Fitting a minibinder to an NB-ARC domain-containing protein

A phenylalanine, wedged in sequence between a histidine and a pair of prolines, marked one end of the site on this target, an NB-ARC domain-containing protein from the plant order Sapindales. Just beyond it ran a strand of alternating polar and greasy residues.

Target sequence: MPAFSKIVLVESHFPPTLTHLSLSNTELMEDPMPALEKLPLLQVLKLKQNSYSGRKLTCGSHGFPNLKVLHLKSMLCLEEWTMGIGAMPKLECLIINPCPYLKKMHEQLWCVKSLNKFDCWWPQPELRQKLREFEDKEQCSIQLYPYGI

Starting binder, 92 residues: MKELLKKNGVDLDTISKIIIRNINGHILWRFFRNGKMIAAFLIDIDSGAEGIIHAPVDDVDVYYVYDGKLIPIDASIFDDDDFDDDDFDFDN

All structures and effects on binding here came from computer predictions, and none was measured. A script chose the mutations, and each trial was compared with the parent sequence, the best design up to that point.

The first trial put Ser16Asp in the binder's first strand, Asp46Tyr in a loop and Gly48Leu in the fourth strand. The starting binder had no reliable placement on the target, so the old residues had no known partners. Following these mutations, the predicted complex was less stable. The variant also failed to settle, leaving no contacts to explain the drop.

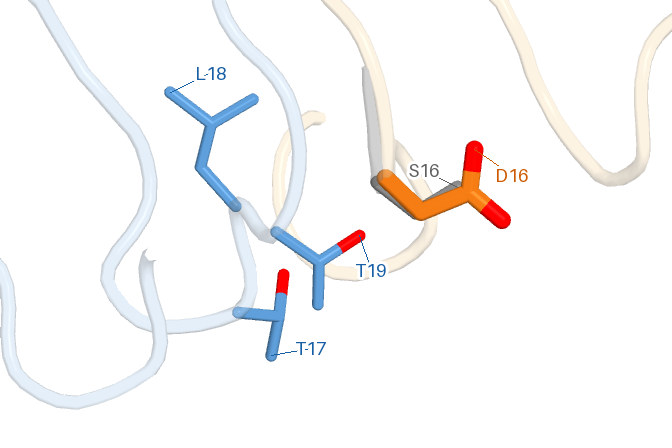
Ser16Asp near target Thr17, Leu18 and Thr19, with the old side chain in gray, the new one in orange and the target in blue. These views use one predicted model apiece and draw its polar contacts as dashes; the discussion ignores those that don't recur across predictions.

The second trial changed two more residues without known partners, through Ile15Met in a loop and Lys17Arg in the first strand. Predicted binding came out weaker than for the parent sequence, again with no trustworthy arrangement to interpret.

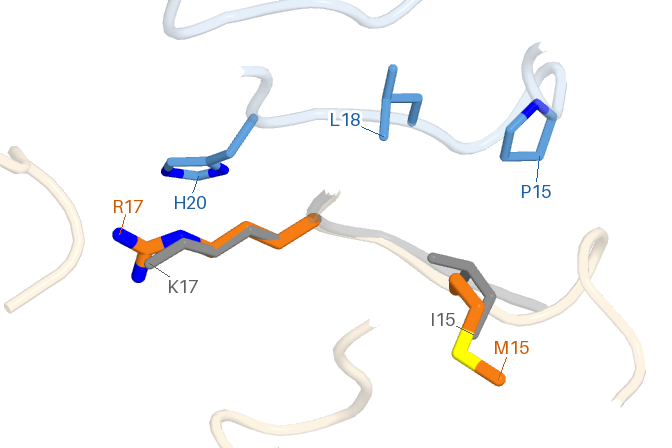
Ile15Met and Lys17Arg with target Pro15, Leu18 and His20.

Next came the loop mutations Thr14Gln and Ser47Ile, along with Gly48Leu, on the same unplaced parent. This variant behaved as a poorer binder in the model, and its position remained uncertain.

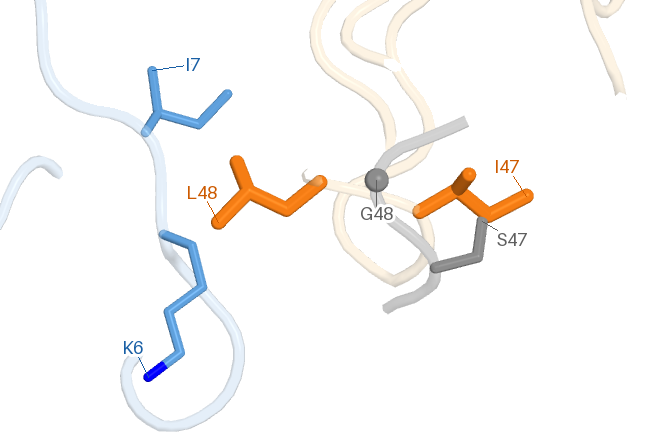
Ser47Ile and Gly48Leu near target Lys6 and Ile7, with the old binder laid onto the new pose.

The fourth trial paired Ile20Ala in the first strand with Ala55Ile in a loop, neither position having established contacts. The modelled complex was less stable. Alanine offers much less greasy surface than isoleucine, but without a dependable structure the cause stayed open.

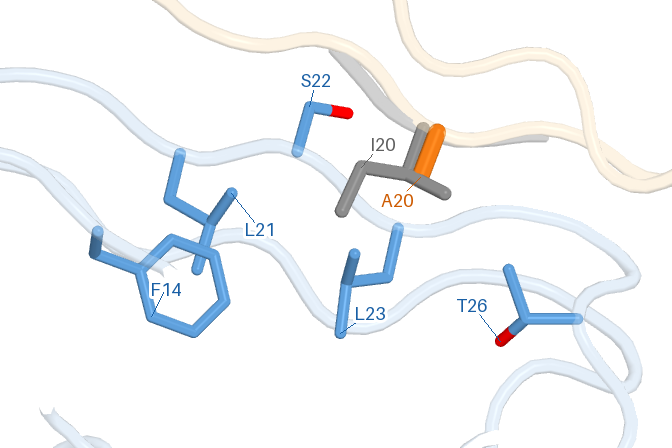
Ile20Ala with target Phe14, Leu21, Ser22, Leu23 and Thr26.

The fifth trial, still on the starting binder, combined Lys2Arg in the first helix, Lys17Arg and Asp46Val. Predicted binding came out stronger, and this became the parent sequence. The binder now had a defined position, its first strand hydrogen-bonded alongside the target's. Arg17 rested against target His20, Arg2 grazed Ser12, Phe14 and Pro15, and Val46 brushed Ala3. Arginine's flat tip can lie well against a histidine ring, but Lys17Arg had also been in the losing second trial, so it could not take the credit alone.

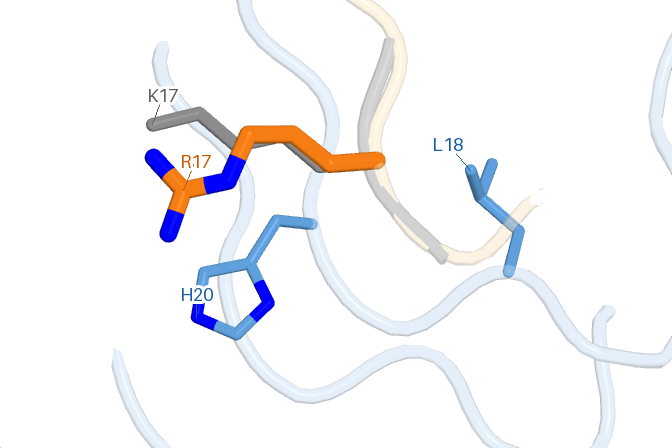
Lys17Arg with target Leu18 and His20.

The sixth trial made Ile18Val and Ile20His in the first strand. Ile18 had packed against target Phe14, Leu18 and Leu21, and Ile20 against Phe14, Leu21, Leu23 and Thr26, while their backbones bonded to His20, Ser22 and Ser24. The variant behaved as a severely compromised binder in the prediction. It lost its defined position altogether. Shortening one isoleucine and making the other polar probably spoiled the fit to this hydrophobic patch, though their shares could not be separated.

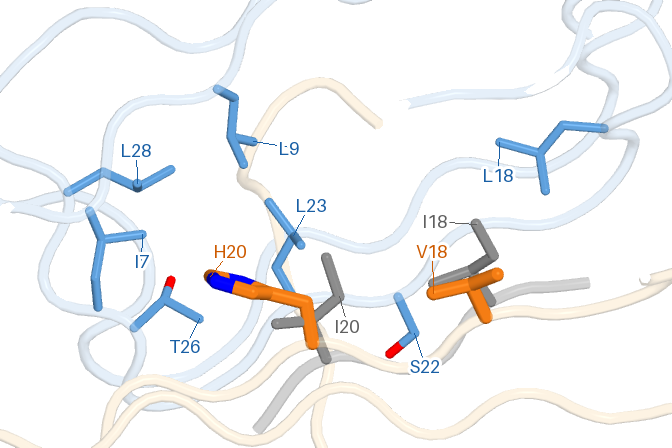
Ile20His and Ile18Val among target residues including Leu18, Leu23 and Thr26, with the variant laid onto the earlier design's pose.

The seventh trial introduced Asn22Arg farther along that strand and Gly25Asp in the following loop. Asn22 had made a backbone hydrogen bond with target Ser24 and leaned on Asn25, while Gly25 had no lasting contact. Following these mutations, the predicted complex was more stable, and both were kept. Arg22 preserved the old contacts, added a backbone hydrogen bond to Asn25 and formed a salt bridge with Glu27. Asp25 stayed clear of the target, making arginine's reach and positive charge the likelier explanation.

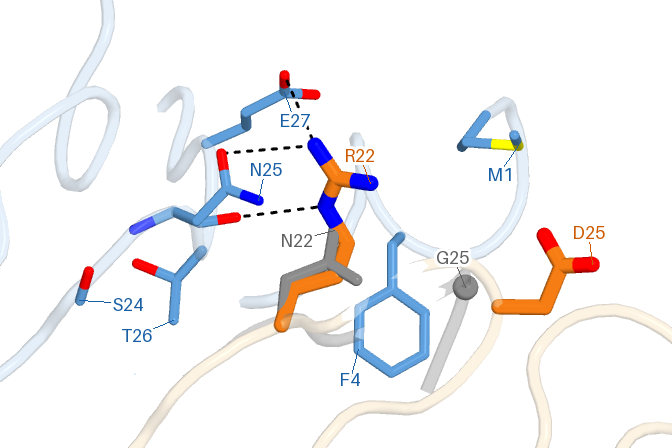
Asn22Arg and Gly25Asp with target residues including Ser24, Asn25 and Glu27.

The eighth trial tested Arg21Lys and Arg22Leu. Arg21 had lain against target Ser24, and Arg22 had engaged Ser24, Asn25 and Glu27. Predicted binding came out far weaker. Lys21 still touched Ser24 and Leu22 kept the backbone bonds, but the packing on Asn25 and the salt bridge were gone. Leucine cannot pair with an acid, which plausibly accounted for part of the loss.

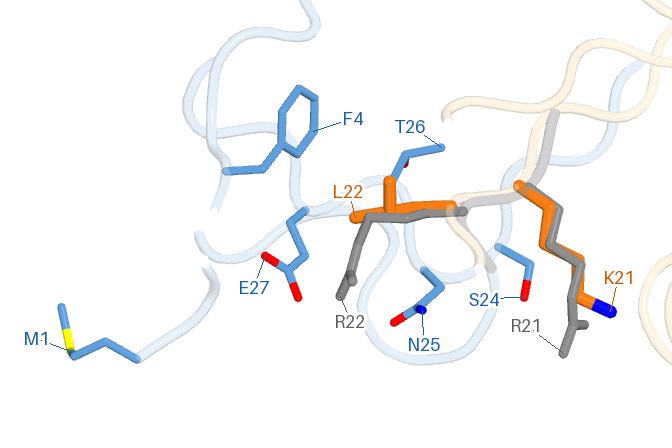
Arg22Leu and Arg21Lys with target residues including Ser24, Asn25 and Glu27.

In the ninth trial, Ile23Val in the first strand and Pro72Glu in the sixth replaced residues with no steady hold on the target. The variant behaved as an improved binder in the model and became the parent sequence. Neither new residue engaged the target either. Removing a proline, which fits poorly in most strands, may have helped the binder's own fold, but the contacts did not explain the gain.

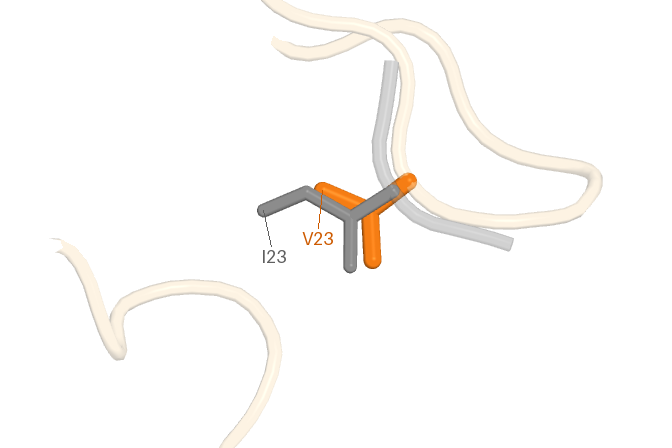
Ile23Val, with no target residue close enough to draw.

The tenth trial brought Ile52Val in the fourth strand and Val60Asn in a loop, both at positions without regular target contact. The computed complex was more stable, and the pair was carried forward. Val52 and Asn60 also stayed out of contact, so any benefit was presumably indirect.

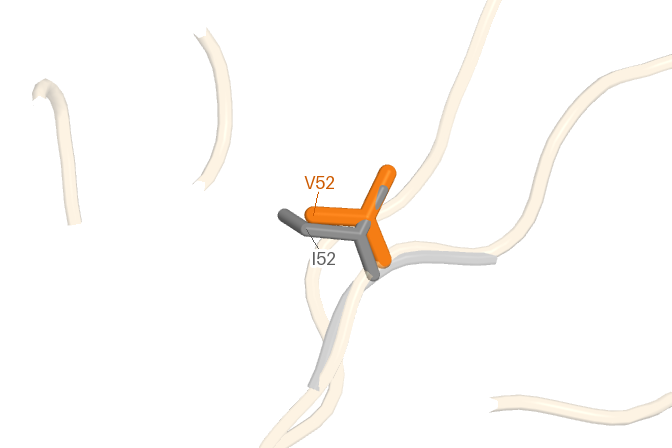
Ile52Val, with no target residue within drawing range.

The eleventh trial changed the binder's tail with Phe90Ser and Asp91Gly. Phe90 had packed against target Val69, and Asp91 had just reached His20. Predicted binding came out about equal to that of the parent sequence, which was retained. Both contacts disappeared, suggesting that they had contributed little.

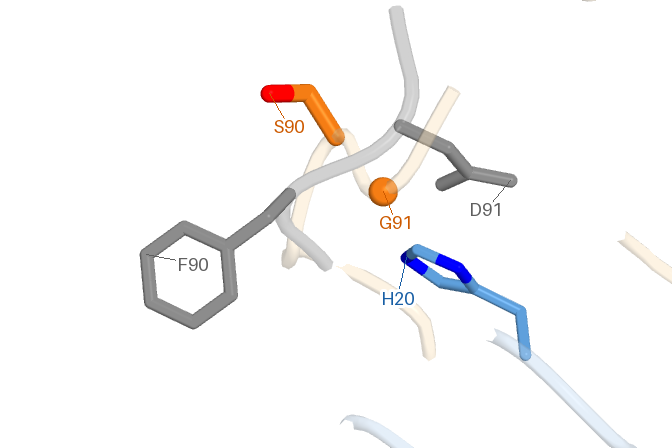
Phe90Ser and Asp91Gly near target His20, with the old binder laid onto the new pose.

The twelfth trial combined Arg22Leu with the loop mutation Asp82Glu. Arg22 still held target Ser24, Asn25 and Glu27, and Asp82 had a salt bridge and a backbone hydrogen bond to Lys48. The variant behaved as a compromised binder in the prediction. Leu22 kept its own backbone bonds and found target Phe4, but lost the Glu27 salt bridge and the side-chain contacts with Asn25, while Glu82 let go of Lys48. Both variants with Leu22 had now fared worse, hinting that a greasy contact was a poor substitute for the charge pair, although neither isolated the mutation.

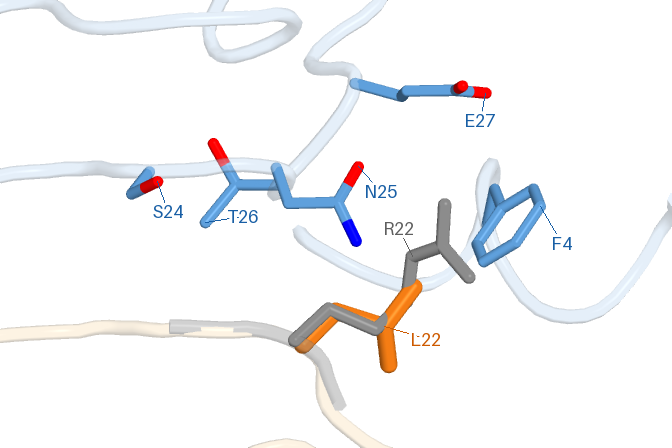
Arg22Leu with target Phe4, Ser24, Asn25, Thr26 and Glu27.

The thirteenth trial made Arg2Lys, Ile20Ala and Arg22Asn. Arg2 had skimmed target Ser12, Phe14 and Pro15, Ile20 had covered Phe14, Leu21, Leu23 and Thr26, and Arg22 had bridged to Glu27. Following these mutations, the predicted complex was much less stable. No reliable placement survived. An earlier parent had docked with Asn22, so suspicion fell mainly on the loss of Ile20's hydrophobic bulk, though the return to Lys2 could also have mattered.

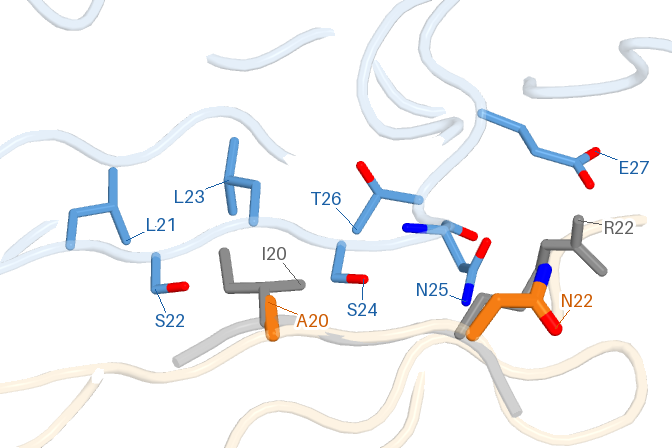
Ile20Ala and Arg22Asn along the target stretch from Leu21 to Glu27.

The fourteenth trial introduced Phe41Tyr in the third strand, Ile45Leu in a loop and Leu70Glu in the sixth strand. Only Ile45 had consistently touched the target, at Phe4. Predicted binding came out stronger, giving a new parent sequence. Leu45 merely brushed target Ser5, and Tyr41 and Glu70 made no steady contact. Those two added polarity that might suit exposed positions, but nothing at the interface accounted for the improvement.

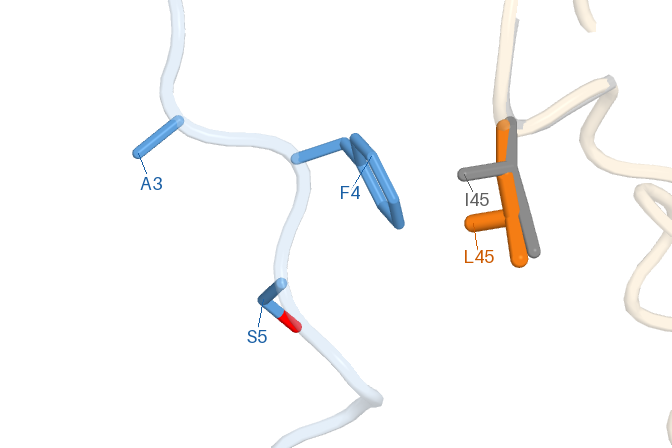
Ile45Leu with target Ala3, Phe4 and Ser5.

The fifteenth trial paired Ile18His with Asp85Ile in the second helix. Ile18 had packed on target Leu18 and Leu21 and bonded through its backbone to His20 and Ser22, while Asp85 had no steady partner. The variant behaved as a weaker binder in the model. His18 kept the backbone bonds and Leu18 but traded Leu21 for Pro15, and binder Trp29 lost target Leu9. Binder Asp84 and Asp87 gained salt bridges to Lys46, and Ser16 packed on Thr19, yet these did not compensate. A polar ring probably suited the leucine patch less well than isoleucine.

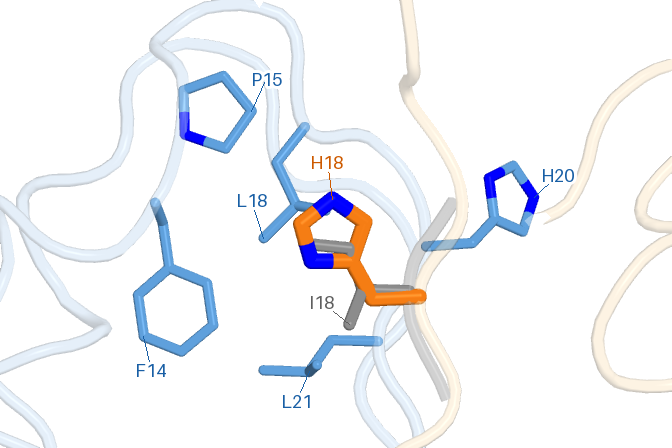
Ile18His with target Phe14, Pro15, Leu18, His20 and Leu21.

The sixteenth trial made Asp82Asn and Asp85Glu. In this parent, Asp82 only grazed target Lys48 and Gln49, and Asp85 had no lasting contact. The predicted complex was about equally stable, so the parent sequence stayed. Neither new residue held the target, though binder Arg21 gained a hydrogen bond to Ser24. The charge at position 82 appeared dispensable here.

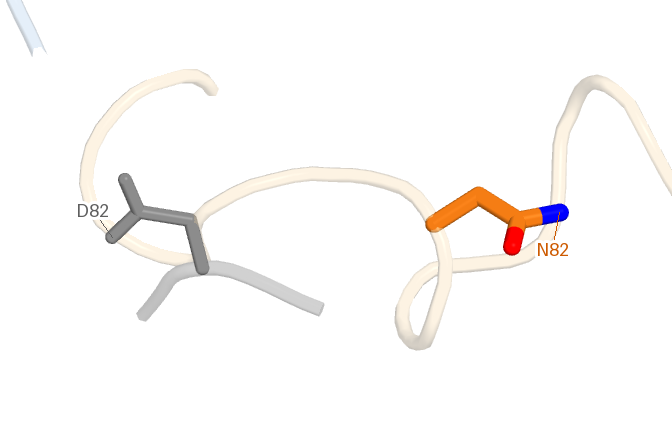
Asp82Asn, with the old binder laid onto the new pose and no target residue near enough to draw.

The best design was therefore the one from the fourteenth trial, with a confidently modelled interface and far better predicted binding than the start. It carried Lys2Arg, Lys17Arg, Asn22Arg, Ile23Val, Gly25Asp, Phe41Tyr, Ile45Leu, Asp46Val, Ile52Val, Val60Asn, Leu70Glu and Pro72Glu.

Final sequence: MRELLKKNGVDLDTISRIIIRRVNDHILWRFFRNGKMIAAYLIDLVSGAEGVIHAPVDDNDVYYVYDGKEIEIDASIFDDDDFDDDDFDFDN

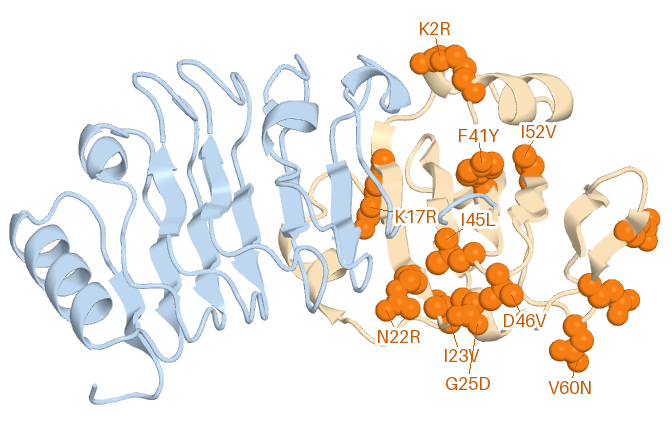
The final complex, with the target in pale blue, the binder in pale orange and side chains that differ from the start as orange spheres.

For this target, the predictions favored a binder strand that paired backbone to backbone with target Thr19, His20, Ser22 and Ser24, using binder positions 16, 18, 20 and 22. They favored isoleucine at 18 and 20 to cover the hydrophobic surface of target Phe14, Leu18, Leu21 and Leu23, and a long, positive side chain at 22 to reach Glu27. Arg17 lay against target His20, and binder Leu12, Ile27 and Trp29, never mutated, extended the packing to Pro15, Ile7, Leu9, His13 and Phe14. The changes to avoid, each seen only alongside other mutations, were smaller or polar residues at 18 and 20 and leucine at 22. Contacts from the acidic tail came and went, and appeared to matter less than the paired strand with its greasy middle and charged end.